# Side-chain swaps in a minibinder against TssQ

The binder covers a patch of TssQ, a protein from Gammaproteobacteria, made up of a short helix, the loop leading into it, and neighboring strands and loops. The binder itself has 72 residues and three helices. Every structure and outcome here is computed, and none is measured.

Target sequence: MANLIYLTLEGQQQGLISRGCGTLDSIGNRYQLGKENAIFVTELNFSVSRTQNLAHQPIEFTKLIDKSSPLLLVAVSNNEILSLVFDYYRTAQNGGIEKYFTVKLNEASIIDYSHQCPNNILRNDIDPEEQLTVRYRDITTSQIMAGTSGYSISDENVF

Starting binder: RKFTEKDFKEEYKKYARLFPLSPKQKKLFYKAFKAFYDYLNKPEDEEGRREAAKEFWKVAAEMIRLFRERNQ

Predicted structure:
Amino acid sequence: MANLIYLTLEGQQQGLISRGCGTLDSIGNRYQLGKENAIFVTELNFSVSRTQNLAHQPIEFTKLIDKSSPLLLVAVSNNEILSLVFDYYRTAQNGGIEKYFTVKLNEASIIDYSHQCPNNILRNDIDPEEQLTVRYRDITTSQIMAGTSGYSISDENVF
Amino acid sequence: RKFTEKDFKEEYKKYARLFPLSPKQKKLFYKAFKAFYDYLNKPEDEEGRREAAKEFWKVAAEMIRLFRERNQ
Repeated sequence: MANLIYLTLEGQQQGLISRGCGTLDSIGNRYQLGKENAIFVTELNFSVSRTQNLAHQPIEFTKLIDKSSPLLLVAVSNNEILSLVFDYYRTAQNGGIEKYFTVKLNEASIIDYSHQCPNNILRNDIDPEEQLTVRYRDITTSQIMAGTSGYSISDENVF
Repeated sequence: RKFTEKDFKEEYKKYARLFPLSPKQKKLFYKAFKAFYDYLNKPEDEEGRREAAKEFWKVAAEMIRLFRERNQ
């Protein structure tokens, strides 16, 4: 795996929801040192469109079932306001892991919570996954290290 | 490592107090925590792990459905 995505997730009511999610007790042999309080993200999808509805493009991501799963059910049920930071890692030249990209969502909330394979999990698919769709007020992306470029994207369509 | 009933009850109590949950929501939240820890206690290669995950997803779907019904 050349690219890894880890999510730090904080709720206004629950605090650090991703606490302990990256531990051996939570995700087993997917554990990675230094990511104990992050959610392991297996897929992340978002797009920005320059059409009529430029603001409020939802983000979709897929994660393992982990210690955050029951807490996220409560967050969905109560429309809790969240802060999400996705950190992208890749293999460095020396074989280590380096962070190279970050996506931050502010004043976000979960609008959908589901899973992909309810009835036909193959025997070699023992780590079930769940999908979340999140809307947000603003998004910030950062390219780290090489060719540094930072910008802030406001979700508001006002002056 | 194997999680005990005491382990998941302590985690459930820690988080259940943070939210204004209805009695029905509290029951489902407790079931979700129990199903999650039952899932964690299954070996990765065991067929029972997939069934435990399905049980967790059943509870999750019911909890989400309850929230959406109350908002309609």

Each mutant is built from the best design so far and compared with it. Swaps always refer to binder positions.

## Mutant 1: F19V, M63F, I64L

Engineered into the starting design, F19V, M63F and I64L greatly tighten predicted binding. The start has no reliable placement on TssQ, but this mutant does. Val19, in a binder loop, rests against target Gln14 and Val74. On helix 3, Phe63 covers target Leu73 and Val74, while Leu64 meets Leu73 and Val76. Nonpolar side chains plausibly suit this greasy helix face, though no single swap can take the credit. All three carry forward.

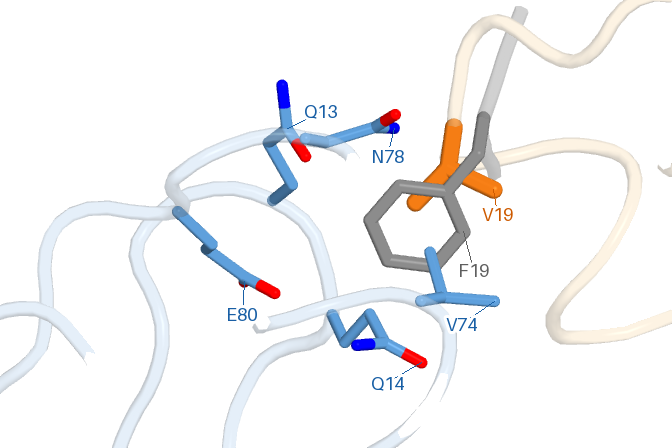
F19V near target Gln14, Val74 and Asn78, with the old side chain gray, the new one orange and target residues blue. Here and below, any dashes link polar atoms that lie close in one sampled model; the text goes by what most predictions agree on, which may be fewer bonds.

## Mutant 2: Y15R, E46P, W57M

If the binder is given Y15R, E46P and W57M, it is predicted to bind worse. On helix 1, Arg15 keeps Tyr15's contact with target Leu71 and hydrogen-bonds to Gln14. On helix 3, Met57 touches target Ile65 and His115 but cannot replace Trp57's hydrogen bond to Glu130. Position 46 makes no lasting contact either way. Binder Leu18 gains contacts with target Val74 and Asn78, apparently too little to compensate. The swaps are dropped.

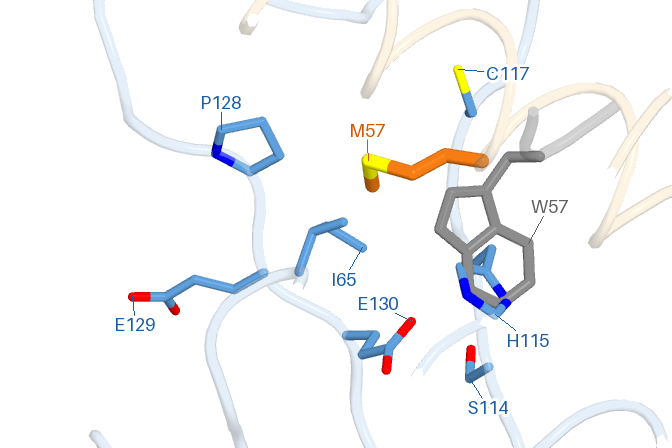
W57M beside target Ile65, His115 and Glu130.

## Mutant 3: Y15R, F33S, R49W

Y15R, F33S and R49W are predicted to be very detrimental to binding, and the mutant has no dependable docked position. Before the swaps, Tyr15 and helix 2's Phe33 both lie against target Leu71, with Phe33 also covering Pro70. Arg49 only grazes target Ser26. A small, polar serine probably leaves that nonpolar patch uncovered. None of the swaps is kept.

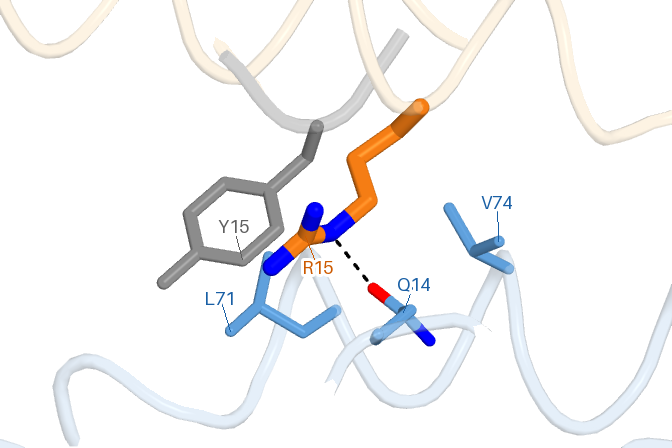
Y15R beside target Gln14, Leu71 and Val74.

## Mutant 4: K14R, A32S, A53R

Once K14R, A32S and A53R are introduced, the modelled interaction weakens sharply. Arg14 avoids Lys14's close approach to the like-charged target Arg19, and Ser32 only brushes the target helix. Arg53 adds target Ile65 to Ala53's contact with Pro128. Nearby, however, binder Phe56 loses target Ile65 and Pro70, and Trp57 loses its Glu130 hydrogen bond. The long arginine at 53 may crowd these aromatic neighbors. The mutant is set aside.

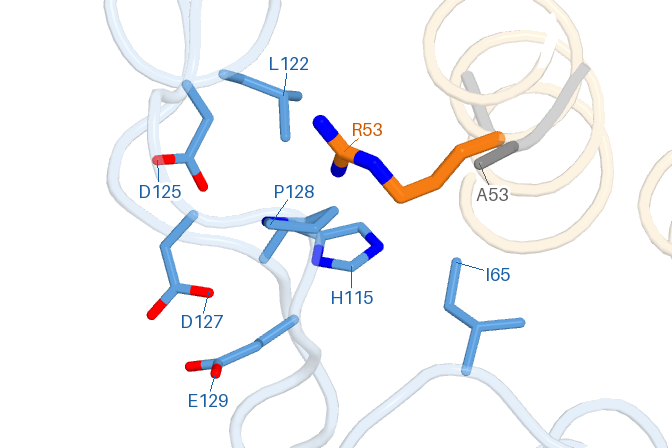
A53R among target Ile65, His115 and Pro128.

## Mutant 5: L18P, F36Y, W57M

L18P, F36Y and W57M are expected to weaken binding greatly. Tyr36 retains Phe36's contacts along the target's Ile65 loop and adds a hydrogen bond to the Lys67 backbone. Pro18 gives up Leu18's contact with target Gln14 and could distort the end of helix 1. Met57 again lacks the bond to target Glu130. New hydrogen bonds, including one from binder Gln25 to target Ser77, do not appear to repay these losses, and the swaps are discarded.

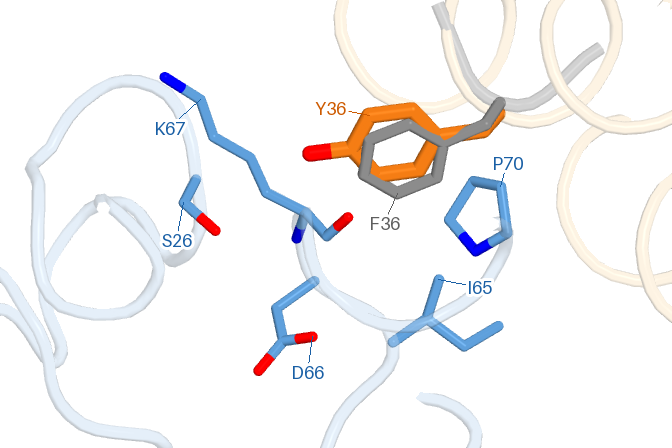
F36Y beside target Ile65, Asp66, Lys67 and Pro70.

## Mutant 6: K14Q, Y39V, A60I

Built into the best design so far, K14Q, Y39V and A60I severely loosen predicted binding, leaving no credible complex. Gln14 removes a positive charge near target Arg19, which alone should be harmless. Valine may be too short to reach target Ile65 as Tyr39 does, and isoleucine may be too bulky where Ala60 meets target Leu73. None carries forward.

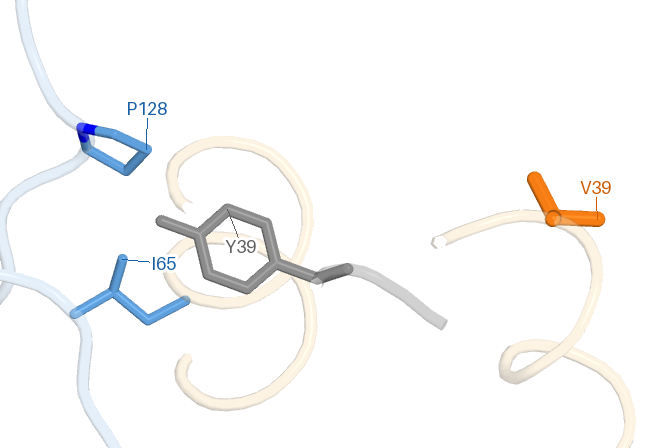
Y39V near target Ile65 and Pro128, overlaid on the earlier design's pose.

## Mutant 7: F33R, W57F, A60V

Given F33R, W57F and A60V, the binder is expected to bind far worse, and its placement becomes uncertain. Arg33 puts a charge where a ring covered target Pro70 and Leu71. Phe57 stays aromatic but lacks the indole NH that Trp57 offers target Glu130. Val60 adds branching against target Leu73. Any of these could be responsible, and all are dropped.

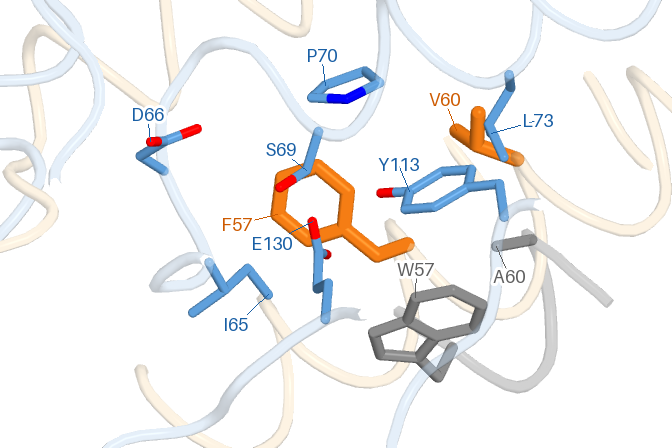
W57F and A60V near target Ile65, Leu73 and Glu130, overlaid on the earlier design's pose.

## Mutant 8: Y15V, R50F, F67L

Y15V, R50F and F67L are computed to be strongly detrimental to binding. Val15 still touches target Leu71 but no longer reaches Gln14. On helix 3, Phe50 trades Arg50's hydrogen bonds to the target backbone at Arg123 and Ile126 for contact with Cys117. Leu67 meets target Ser77, as Phe67 does. Binder Phe56 also slips off target Pro70, so the cost may be spread across the interface. The best design so far stands.

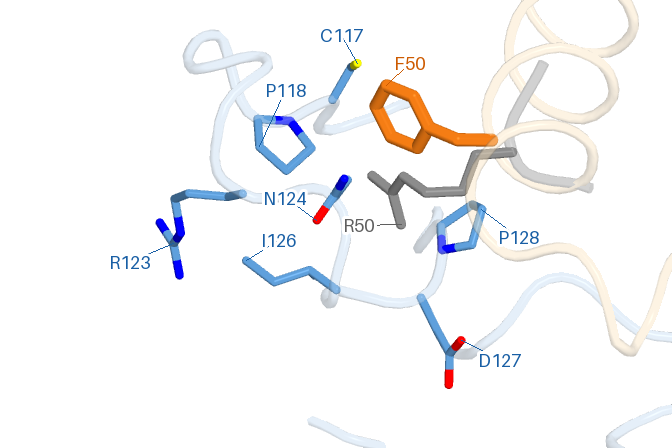
R50F near target Cys117, Arg123 and Ile126.

## Mutant 9: F3M, F56L, F63D

With F3M, F56L and F63D introduced, the predicted interaction weakens drastically and no trustworthy arrangement remains. Three rings disappear: Phe3 from target Asp25, Phe56 from Ile65, Ser69 and Pro70, and Phe63 from Leu73 and Val74. Aspartate looks the harshest replacement, since burying a charge against leucine and valine is costly. The swaps are not kept.

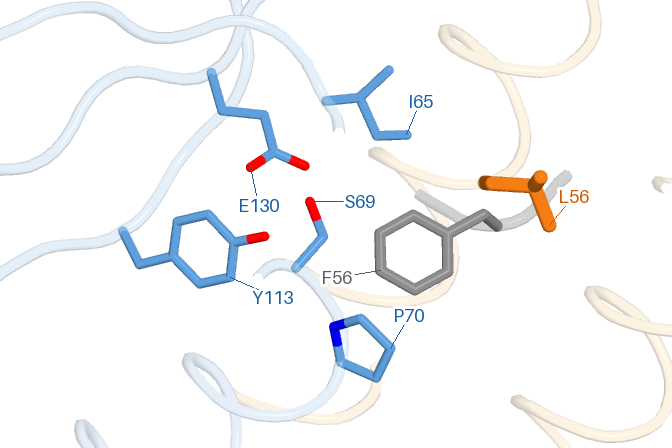
F56L near target Ile65, Ser69 and Pro70, overlaid on the earlier design's pose.

## Mutant 10: L18Y, A60L, F67P

L18Y, A60L and F67P are expected to weaken binding severely, again without a reliable docked structure. Tyr18 enlarges the side chain beside target Gln14. Pro67 removes the ring lying on target Ser77 and may break the end of helix 3. Leu60, like isoleucine and valine before it, may not fit against target Leu73. All three are discarded.

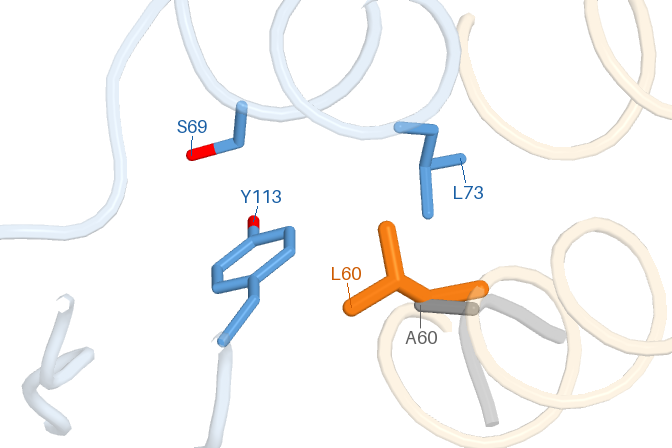
A60L beside target Ser69, Leu73 and Tyr113.

## Mutant 11: R1H, Q25L, P43R

Engineered into the best design so far, R1H, Q25L and P43R tighten predicted binding. Arg43, in the loop after helix 2, reaches target Asp25, which Pro43 does not. The charges are complementary, although the modelled contact is packing rather than a salt bridge. His1 loses Arg1's faint touch on that aspartate, and binder position 25 has no lasting contact before or after.

Elsewhere, binder Leu18 takes over target Val74 from Val19 and forms a backbone hydrogen bond to Asn78, while Pro20 settles against Ser77. Leu18 makes the same gains in mutant 2, so they are no guarantee of improvement. The three swaps carry forward together.

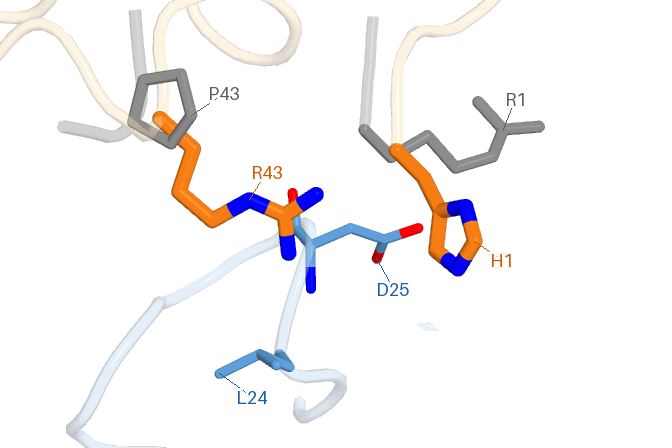
P43R and R1H near target Leu24 and Asp25.

## Mutant 12: Y12M, Y15R, L66V

If the binder receives Y12M, Y15R and L66V, it is predicted to bind much worse. Arg15 keeps Tyr15's partners and adds hydrogen bonds to target Gln14. Positions 12 and 66 have no persistent target contact, yet binder Leu18 loses its bond to target Asn78, Phe29 leaves Leu73, and Phe56 leaves Ile65. The swaps may disturb how the binder's helices sit together. They are dropped.

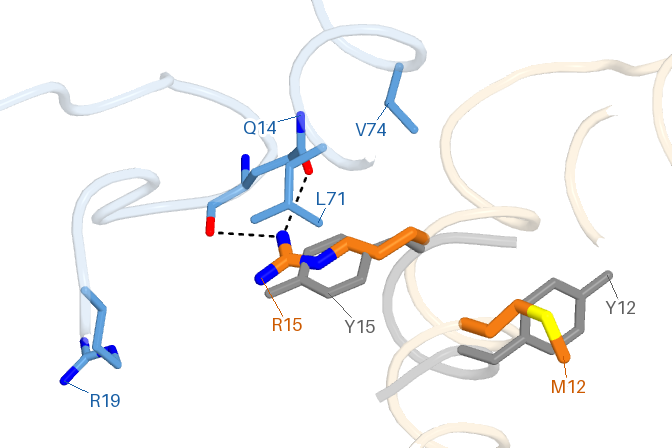
Y15R and Y12M near target Gln14, Arg19 and Leu71.

## Mutant 13: Y15R, R49W, A60S

Y15R, R49W and A60S are expected to be highly detrimental to binding. Arg15 again hydrogen-bonds to target Gln14 and touches Leu71. Trp49 lies against target Pro128, whereas Arg49 only skims Ser26, and Ser60 retains Ala60's contact with target Leu73. These contacts do not explain the decline, though a hydroxyl beside leucine could be unfavorable. Nothing is kept.

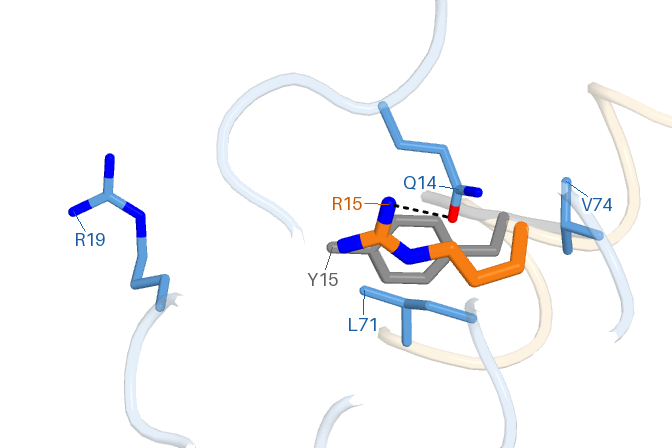
Y15R beside target Gln14, Arg19 and Leu71.

## Mutant 14: F33S, A53L, W57M

Once F33S, A53L and W57M are introduced, the computed interaction weakens greatly and the binder has no settled position. Ser33 removes the ring from target Pro70. Leu53 adds bulk where alanine just reaches target Ile65 and Pro128. Methionine probably cannot match Trp57, which spans target Ile65, His115 and Pro128 while hydrogen-bonding to Glu130. The mutant is set aside.

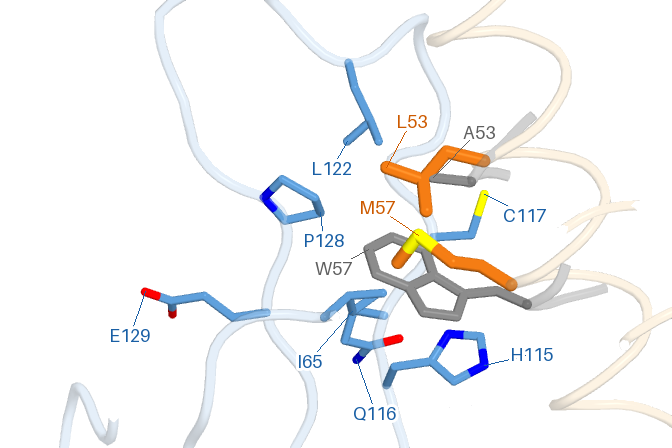
W57M and A53L near target Ile65, His115 and Pro128.

## Mutant 15: E11R, Y15I, R50Q

E11R, Y15I and R50Q are expected to weaken binding markedly. Gln50 hydrogen-bonds to the target backbone at Arg123 and Ile126, a loop that Arg50 now only grazes. But Arg11 brings a positive charge near target Lys67, where Glu11 makes no lasting contact, and Ile15 keeps target Leu71 while losing Gln14. Binder Phe56 also comes off target Ile65 and Pro70. Repulsion and lost packing plausibly outweigh the gains, and the swaps are discarded.

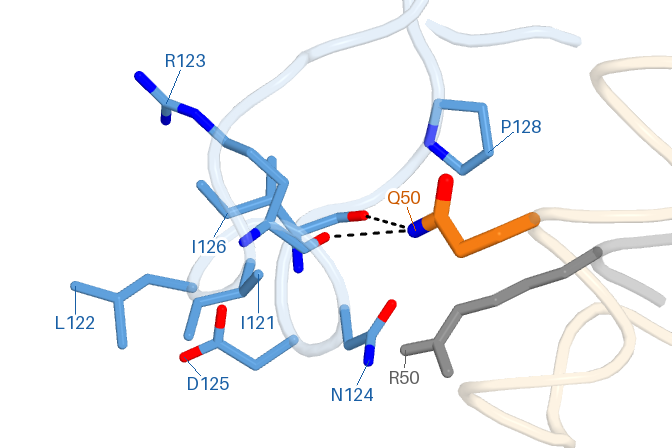
R50Q beside target Arg123, Asp125 and Ile126.

## Mutant 16: F33E, E46P, F67S

Added to the best design so far, F33E, E46P and F67S sharply loosen predicted binding, with no convincing complex. Pro46 removes a negative charge near target Asp125, but Glu33 and Ser67 replace rings that cover target Pro70, Val76 and Ser77. Losing that nonpolar cover probably matters more than easing the repulsion. None is kept.

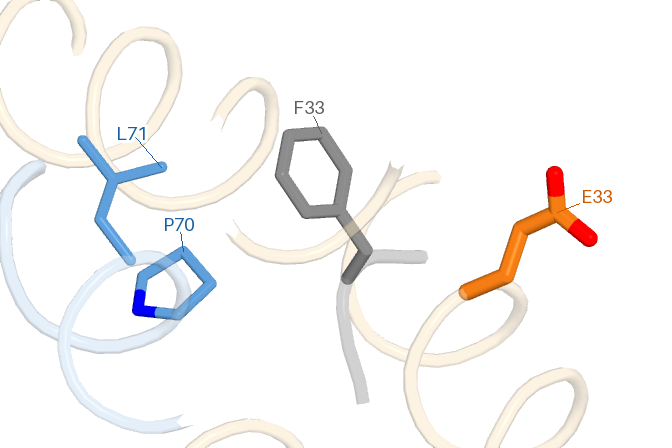
F33E near target Pro70 and Leu71, overlaid on the earlier design's pose.

## The overall best design

Mutant 11 is the best overall, combining F19V, M63F and I64L with R1H, Q25L and P43R. It has a confidently modelled interface and is predicted to bind far better than the start.

Final binder: HKFTEKDFKEEYKKYARLVPLSPKLKKLFYKAFKAFYDYLNKREDEEGRREAAKEFWKVAAEFLRLFRERNQ

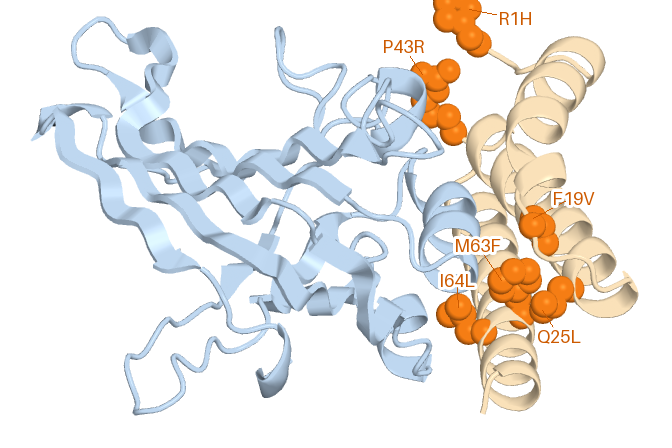
The final complex, with TssQ pale blue, the binder pale orange and side chains that differ from the start as orange spheres.

## What TssQ wants from a binder

The predictions favor broad nonpolar cover of the target from Ile65 to Ser77. Binder Phe33, Phe36, Tyr39 and Phe56 supply rings around target Ile65 and Pro70. Leu18, Phe29, Phe63, Leu64 and Phe67 cover the stretch around target Leu73, Val74 and Val76. Small alanines appear to suit positions 53 and 60.

Toward the edges, the favored design uses Trp57 to combine packing with a hydrogen bond to target Glu130, and Tyr15 to span target Gln14 and Leu71. Binder Arg43 sits by target Asp25, and Arg68 forms a salt bridge with target Asp112.

The predictions argue against polar or charged replacements for the rings at 15, 33, 63 and 67, and against smaller side chains at 57. They also disfavor extra bulk at 53 or 60, proline within helices, and added positive charge near target Lys67. Because swaps always come in groups, each preference is an inference. Overall, preserving the aromatic packing appears to matter more than adding a hydrogen bond.